# Tuning a minibinder against a Flavobacteriales acyl-CoA thioesterase

The target, an acyl-CoA thioesterase from Flavobacteriales: MKSRQSGIFVRWSAFALYPRIMVHKYEMRVRYSDTDQMQRLHHAAYVEYLEVVRIEFLRALGFSYSRLEQSGYLLPVNTLQVKYHRGVEYDEVLSFDTRVKVNSEIRLTFASEIHAADALVATATVELACIDSVRHRPCRLPEDLLHALQKASTEVE

The starting binder, 73 residues long: QEELSFLDPSVKRDAKKAKKKFFRKYERLPSKDESSGRFRATLPGHNVTMYASFEKEGDELTFSFEFEYSDDQ

Folding the sequences together gives this model.
């Protein structure tokens, strides 16, 4: 059985509580292998970092992508946009503040604000659609996942 | 209708490669004279088209991606 004290408490500490808003917080250090010859973070690395952040967001809600896939659900990316405000160098720490919007029972959007040294360096949105892995057609999100996402959504007032 | 088989792991891998190729191209073209650009790629052996664009406005650089999945390719 899942230990609520060891697992869930740690996961919930990754969320910052504001009135009517749930914000997932995640930090990672820029690796040398992710930088160019000028020691600046490749723009492409943000896309991969954002995938990690989405996975950890879901994990913090108690859902792993692998278990969802085993249950017959895929969450492919429909659209992704990243706006870069300034460059980031090797060994800097990136802080991701991420919110989720439930667009419908099929679609959701993760929105991230990305900081380094308390300065905004990038913003991103990633829209996903829920797909049935057997028929490869749009389907409703699993009820328990949909419920958890709605509770975490920034659109609740 | 037709099933969408292009969502398998190999399609995801090739989409990653196409995104990397796009970013390498536009990271190598950071000039004051280029304010926008578009890129379209049909992923080899798959029914997926990636539309990518960039827009540079002052110091801000925006990349956008859209994926189109089809059975007809």

The target's site has a strand, N78 to Y84, beside a helical surface carrying H43, A44, V47, E48 and E51. The binder pairs its third strand with the former and rests its first helix on the latter. All structures and binding effects here are computed, not measured.

Mutations always refer to the binder, and each design is made from the template, the best design so far.

## 1. L4A + D59E

L4 has no steady target contact, and D59 grazes the target's Y84 and H85. The variant is predicted to bind about as well as the template, which stays. Its placement is too uncertain to read new contacts from.

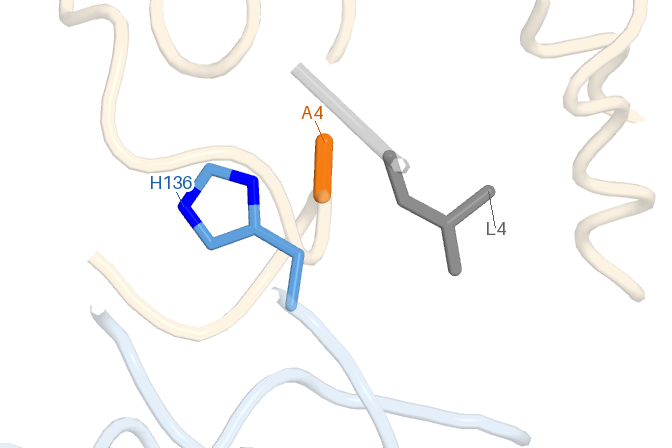
L4A near target H136, overlaid on the earlier pose, with the old side chain gray, the new one orange and the target blue. Only one of the repeated predictions is pictured each time, with dashes for its possible hydrogen bonds; some don't hold up in repeat predictions, and the text doesn't count them.

## 2. F6A + F63H

F6 makes no lasting contact. F63 lies against the target's H43 and Y84 and pairs its backbone with V82. The pair is predicted to benefit binding and becomes the template.

The binder shifts, and A6 replaces L7 against target L74. H63 keeps the old contacts and adds a hydrogen bond to target Y84. A polar ring may suit these polar aromatic neighbors, though F6A could also contribute.

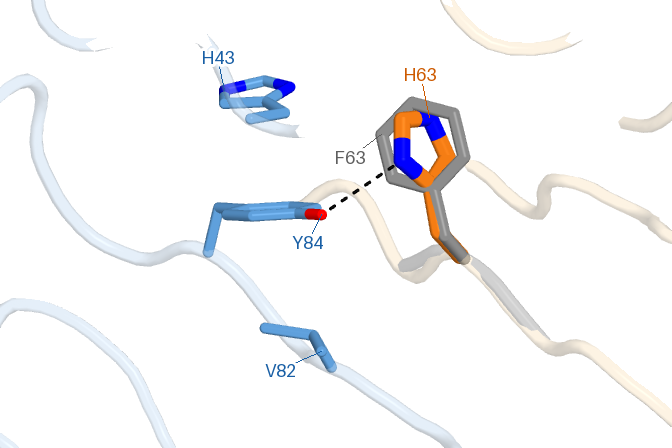
F63H with target H43, V82 and Y84.

## 3. L7S + F23A

L7 brushes target H136, while F23 covers the target's H43, A44 and V47. Given these mutations, the binder is expected to bind far worse, so the template stays.

No reliable pose emerges. Alanine cannot fill the space of a phenyl ring, which makes F23A the likelier cause.

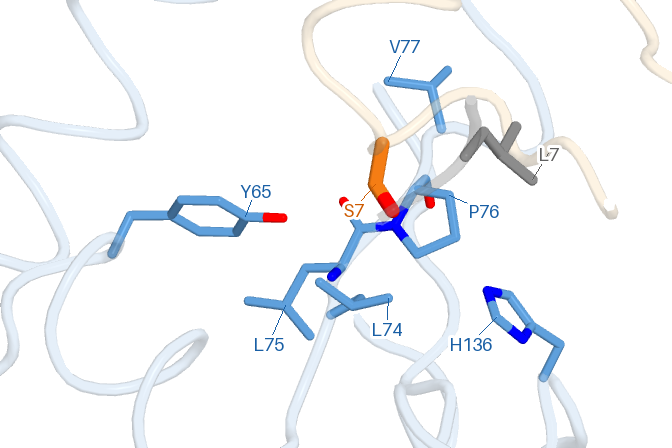
L7S overlaid on the earlier pose, near target L74, P76 and H136.

## 4. F23A + F65M

F23 sits on the target helix as before, and F65 meets target L80 through both backbone and side chain. The short version: predicted binding is much worse, and neither mutation is kept.

Again the pose is unresolved. Two large setbacks sharing F23A suggest that this ring is an anchor, although F65M may add harm.

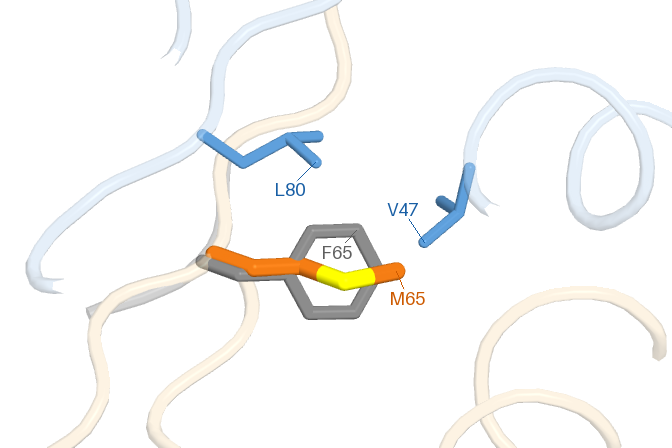
F65M with target V47 and L80.

## 5. E27Q + E66R

E27 hydrogen bonds to the target's H42 and H43, but lies near the like charge of D36. E66 rests on target T79. Predicted binding is impaired, and the template stands.

In a shifted pose, R66 still touches T79 and the binder's K20 gains a salt bridge to target E48. Q27 holds H43 but loses H42. Glutamate's hydrogen bonds may be worth more than relief from the repulsion.

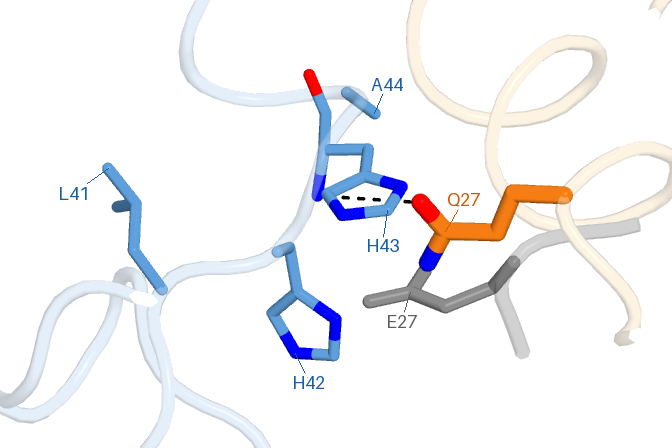
E27Q with target H42, H43 and A44.

## 6. K12M + K19M

In the first helix, K12 has no stable partner and K19 only skims target V47. Modelled engagement of the target intensifies, making this the new template.

M12 reaches target P76, and M19 settles on V47 and L80. As the binder moves, its K16 contacts target E48 and forms a salt bridge with E51, while A6 leaves L74. Flexible, uncharged methionine probably suits these nonpolar patches better than lysine, but the two contributions cannot be separated.

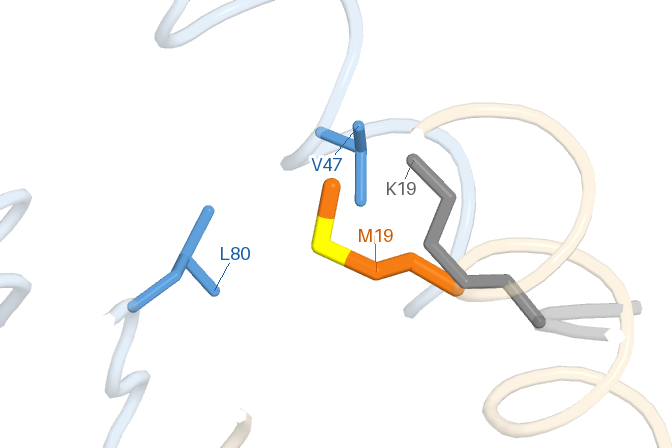
K19M with target V47 and L80.

## 7. K20A + L61K + Q73E

K20 touches the target's A44 and V47 and forms a salt bridge with E48. L61 pairs with and leans on target Y84, and Q73 has no regular partner. The variant looks like a worse binder in the prediction and is dropped.

The pose shifts, K61 retains both Y84 contacts, and E73 grazes target R137. A20 no longer reaches the target, so the lost packing and charge pairing are a plausible cause.

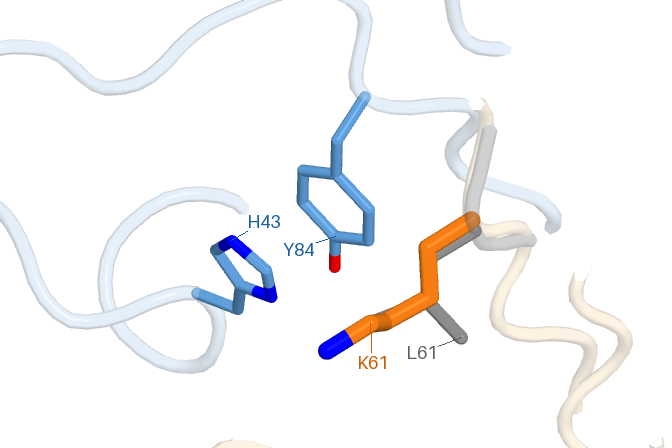
L61K with target H43 and Y84.

## 8. L61V + Y69F

L61 sits against target Y84. Y69 rests on target P76 and hydrogen bonds to the backbone of V77. These mutations are predicted to be detrimental, and the template stays.

V61 keeps the Y84 contacts, but F69 loses steady contact altogether. The tyrosine hydroxyl probably holds this end of the strand to the target's loop.

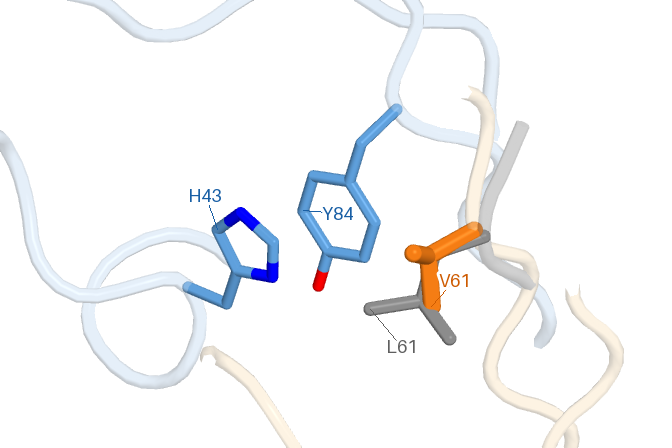
L61V with target H43 and Y84.

## 9. E2S + L61I + H63Y

E2 is off the interface, and L61 lies on target Y84. H63 touches the target's H43 and Y84, hydrogen bonding to the latter. With these mutations the binder is predicted to bind better, and all three enter the template.

S2 stays uninvolved, and I61 retains only the backbone pairing. Y63 keeps its packing but now hydrogen bonds to target H43. The binder's R24, E60 and Y69 gain contacts with target A44, H85 and V77, respectively. Tyrosine's longer reach is a reasonable explanation, though it is not tested alone.

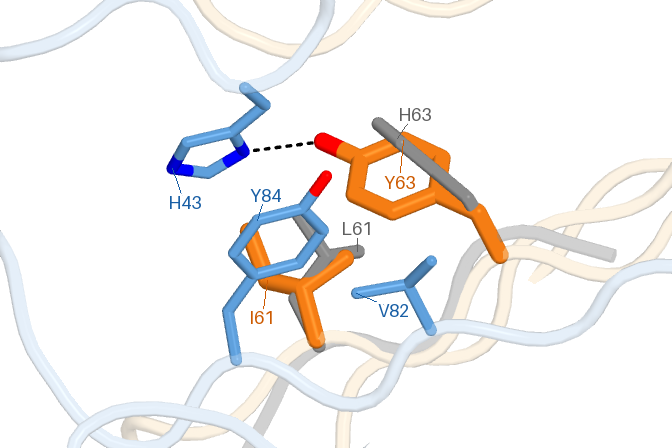
H63Y and L61I with target H43, V82 and Y84.

## 10. R24S + E27A

R24 lies across the target's H42 and A44. E27 hydrogen bonds to target H42 and the backbone of H43 and A44. In short, binding is expected to be worse, and the template is unchanged.

Both shorter side chains lose the target, and the binder's K16 and K20 give up some packing. As design 5 hints, glutamate may be well suited to capping the start of the target helix, though R24S could share the blame.

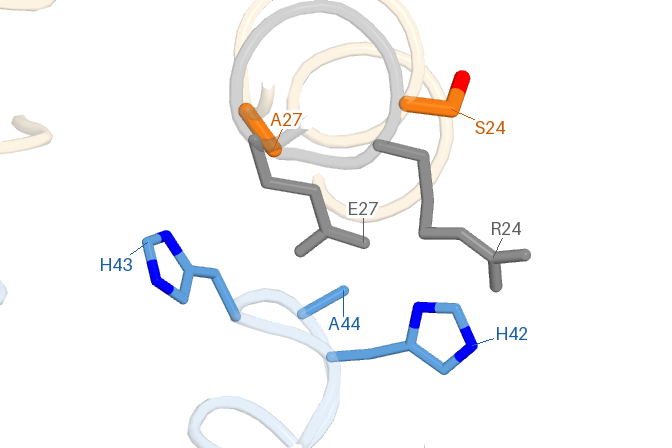
E27A and R24S with target H42, H43 and A44.

## 11. K16R + H46F

K16 touches target V47 and forms salt bridges with both E48 and E51. H46, in a binder loop, has no steady target contact. Computed binding is severely impaired, so the variant is set aside.

R16 keeps V47 and E51 but loses E48, and F46 remains off the interface. The binder's K20 and R24 also lose packing. Arginine may fit the acidic pair less well, or F46 may disturb the binder indirectly.

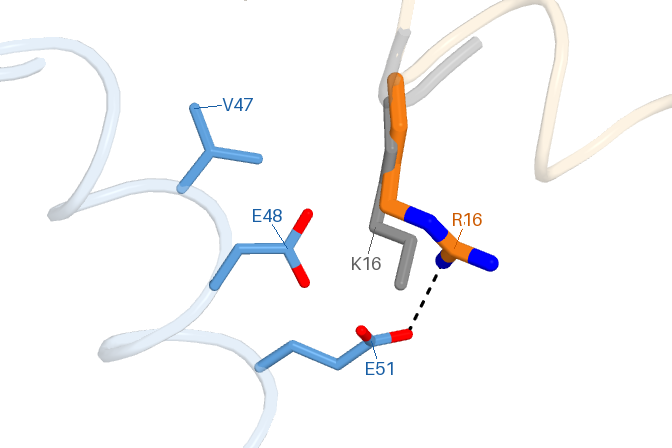
K16R with target V47, E48 and E51.

## 12. H46F + E66T

H46 is again clear of the target, while E66 rests on target T79. Predicted engagement wanes sharply, and the template stays.

T66 only brushes the target's N78 and T79. The binder's K20 and R24 lose the same contacts as in design 11, pointing to the shared H46F. Direct contacts do not explain how it would act.

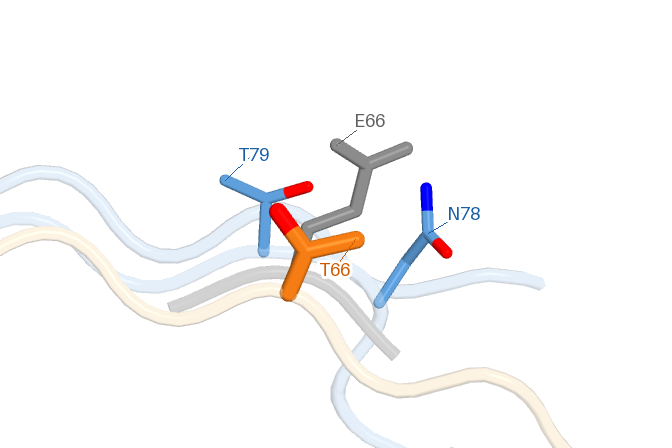
E66T with target N78 and T79.

## 13. Q1G + D8Q + Y63H

Q1 is free of the target, and D8 grazes target L74. Y63 contacts the target's H43 and Y84, with a hydrogen bond to H43. The modelled variant looks like a far worse binder and is not kept.

G1 remains free, while Q8 gains packing on target L74 and H136 and a hydrogen bond to H136. H63 switches its hydrogen bond back to Y84, and the binder's K16, M19 and K20 each lose a contact. Together with design 9, this suggests that tyrosine at 63 helps seat the helix.

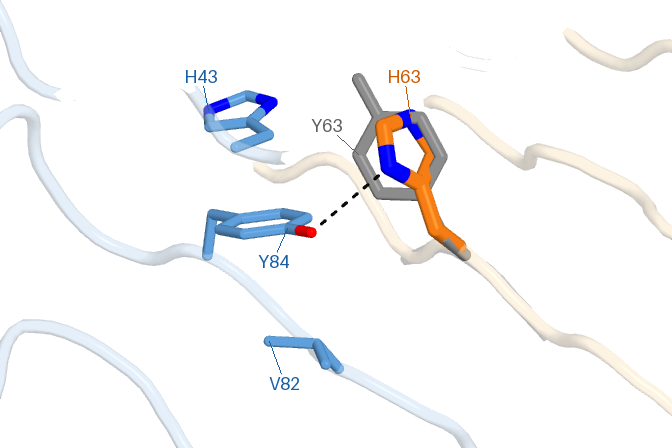
Y63H with target H43, V82 and Y84.

## 14. A15Q + E66T

A15 has no lasting target contact, and E66 lies on target T79. The pair is predicted to be about neutral, leaving the template in place.

Q15 touches target V77 and hydrogen bonds to its backbone, but the binder's Y69 loses its packing there, perhaps an even trade. T66 keeps T79. Unless Q15 masks a cost, E66T is tolerated, which further implicates H46F in design 12.

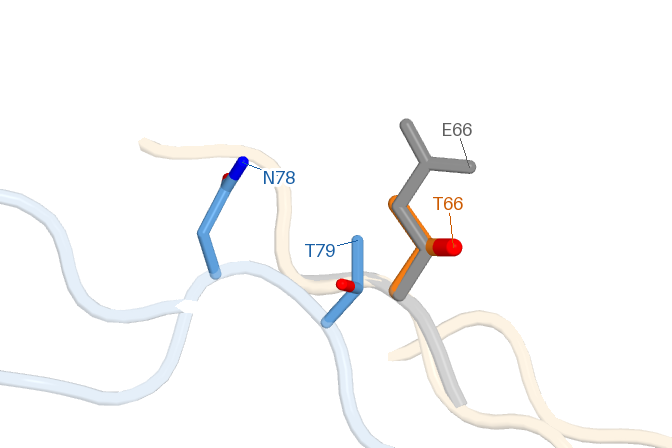
E66T with target N78 and T79.

## 15. L7I + T62I + F67Y

L7 skims the target's L74, S133 and H136, and T62 touches Q81. F67 rests on target V77 and pairs its backbone with N78. So mutated, the binder is expected to bind much worse, and the template is retained.

I7 reaches target P76, I62 adds K83, and Y67 keeps the old contacts. The binder's E27 loses packing on target H42, but the contacts do not explain so large a drop.

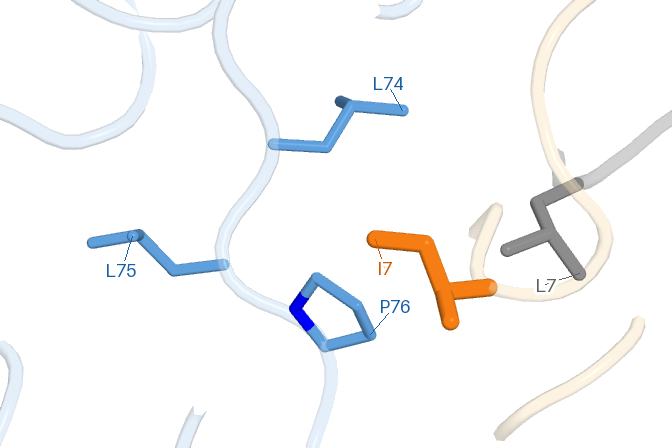
L7I with target L74, L75 and P76, the old binder overlaid on the new pose.

## 16. F23W + E66D

F23 nestles among the target's H43, A44, V47 and Y84, while E66 touches T79. Predicted binding is far worse, and the template stays.

W23 adds target V82 and a hydrogen bond to Y84, and D66 hydrogen bonds to T79. The binder's M12 gains target V77, but M19, K20 and R24 all lose packing. The bulkier ring may wedge the helix away, though E66D could contribute.

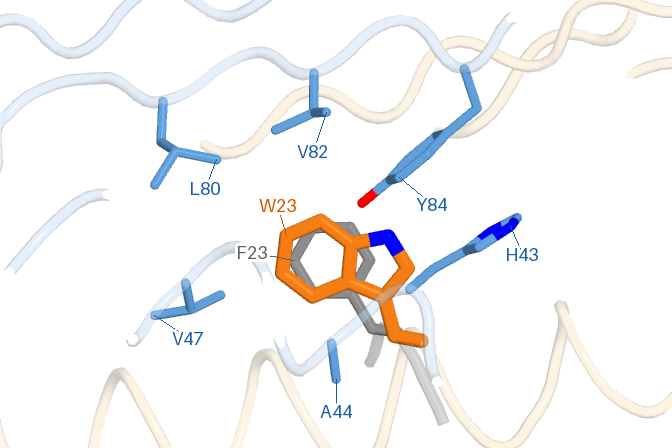
F23W with target H43, A44, V47, L80, V82 and Y84.

## The final binder

Design 9 is the best overall, with a confidently modelled interface and far better predicted binding than the start. It carries E2S + F6A + K12M + K19M + L61I + F63Y.

Its sequence: QSELSALDPSVMRDAKKAMKKFFRKYERLPSKDESSGRFRATLPGHNVTMYASFEKEGDEITYSFEFEYSDDQ

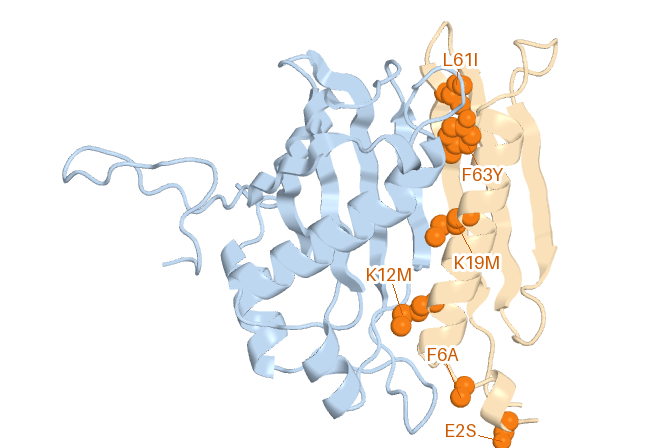
The final complex, with the target pale blue, the binder pale orange and side chains that differ from the start as orange spheres.

## What this target wants

The predictions favor a binder strand that pairs with the target's N78, L80, V82 and Y84 through positions 67, 65, 63 and 61. Tyrosine suits binder positions 63 and 69, offering both packing and hydrogen bonds to target H43 and the V77 backbone.

On the binder helix, they favor phenylalanine at 23 and methionines at 12 and 19 over the target's nonpolar patches. Lysines at 16 and 20 complement target E48 and E51, while R24 and E27 hold the region from H42 to A44.

They disfavor designs that shrink or enlarge F23, shorten K20, R24 or E27, remove either tyrosine hydroxyl, or introduce H46F. Because mutations always come in groups here, each preference is an inference. Added contacts at one position deserve caution when the binder helix loses its packing elsewhere.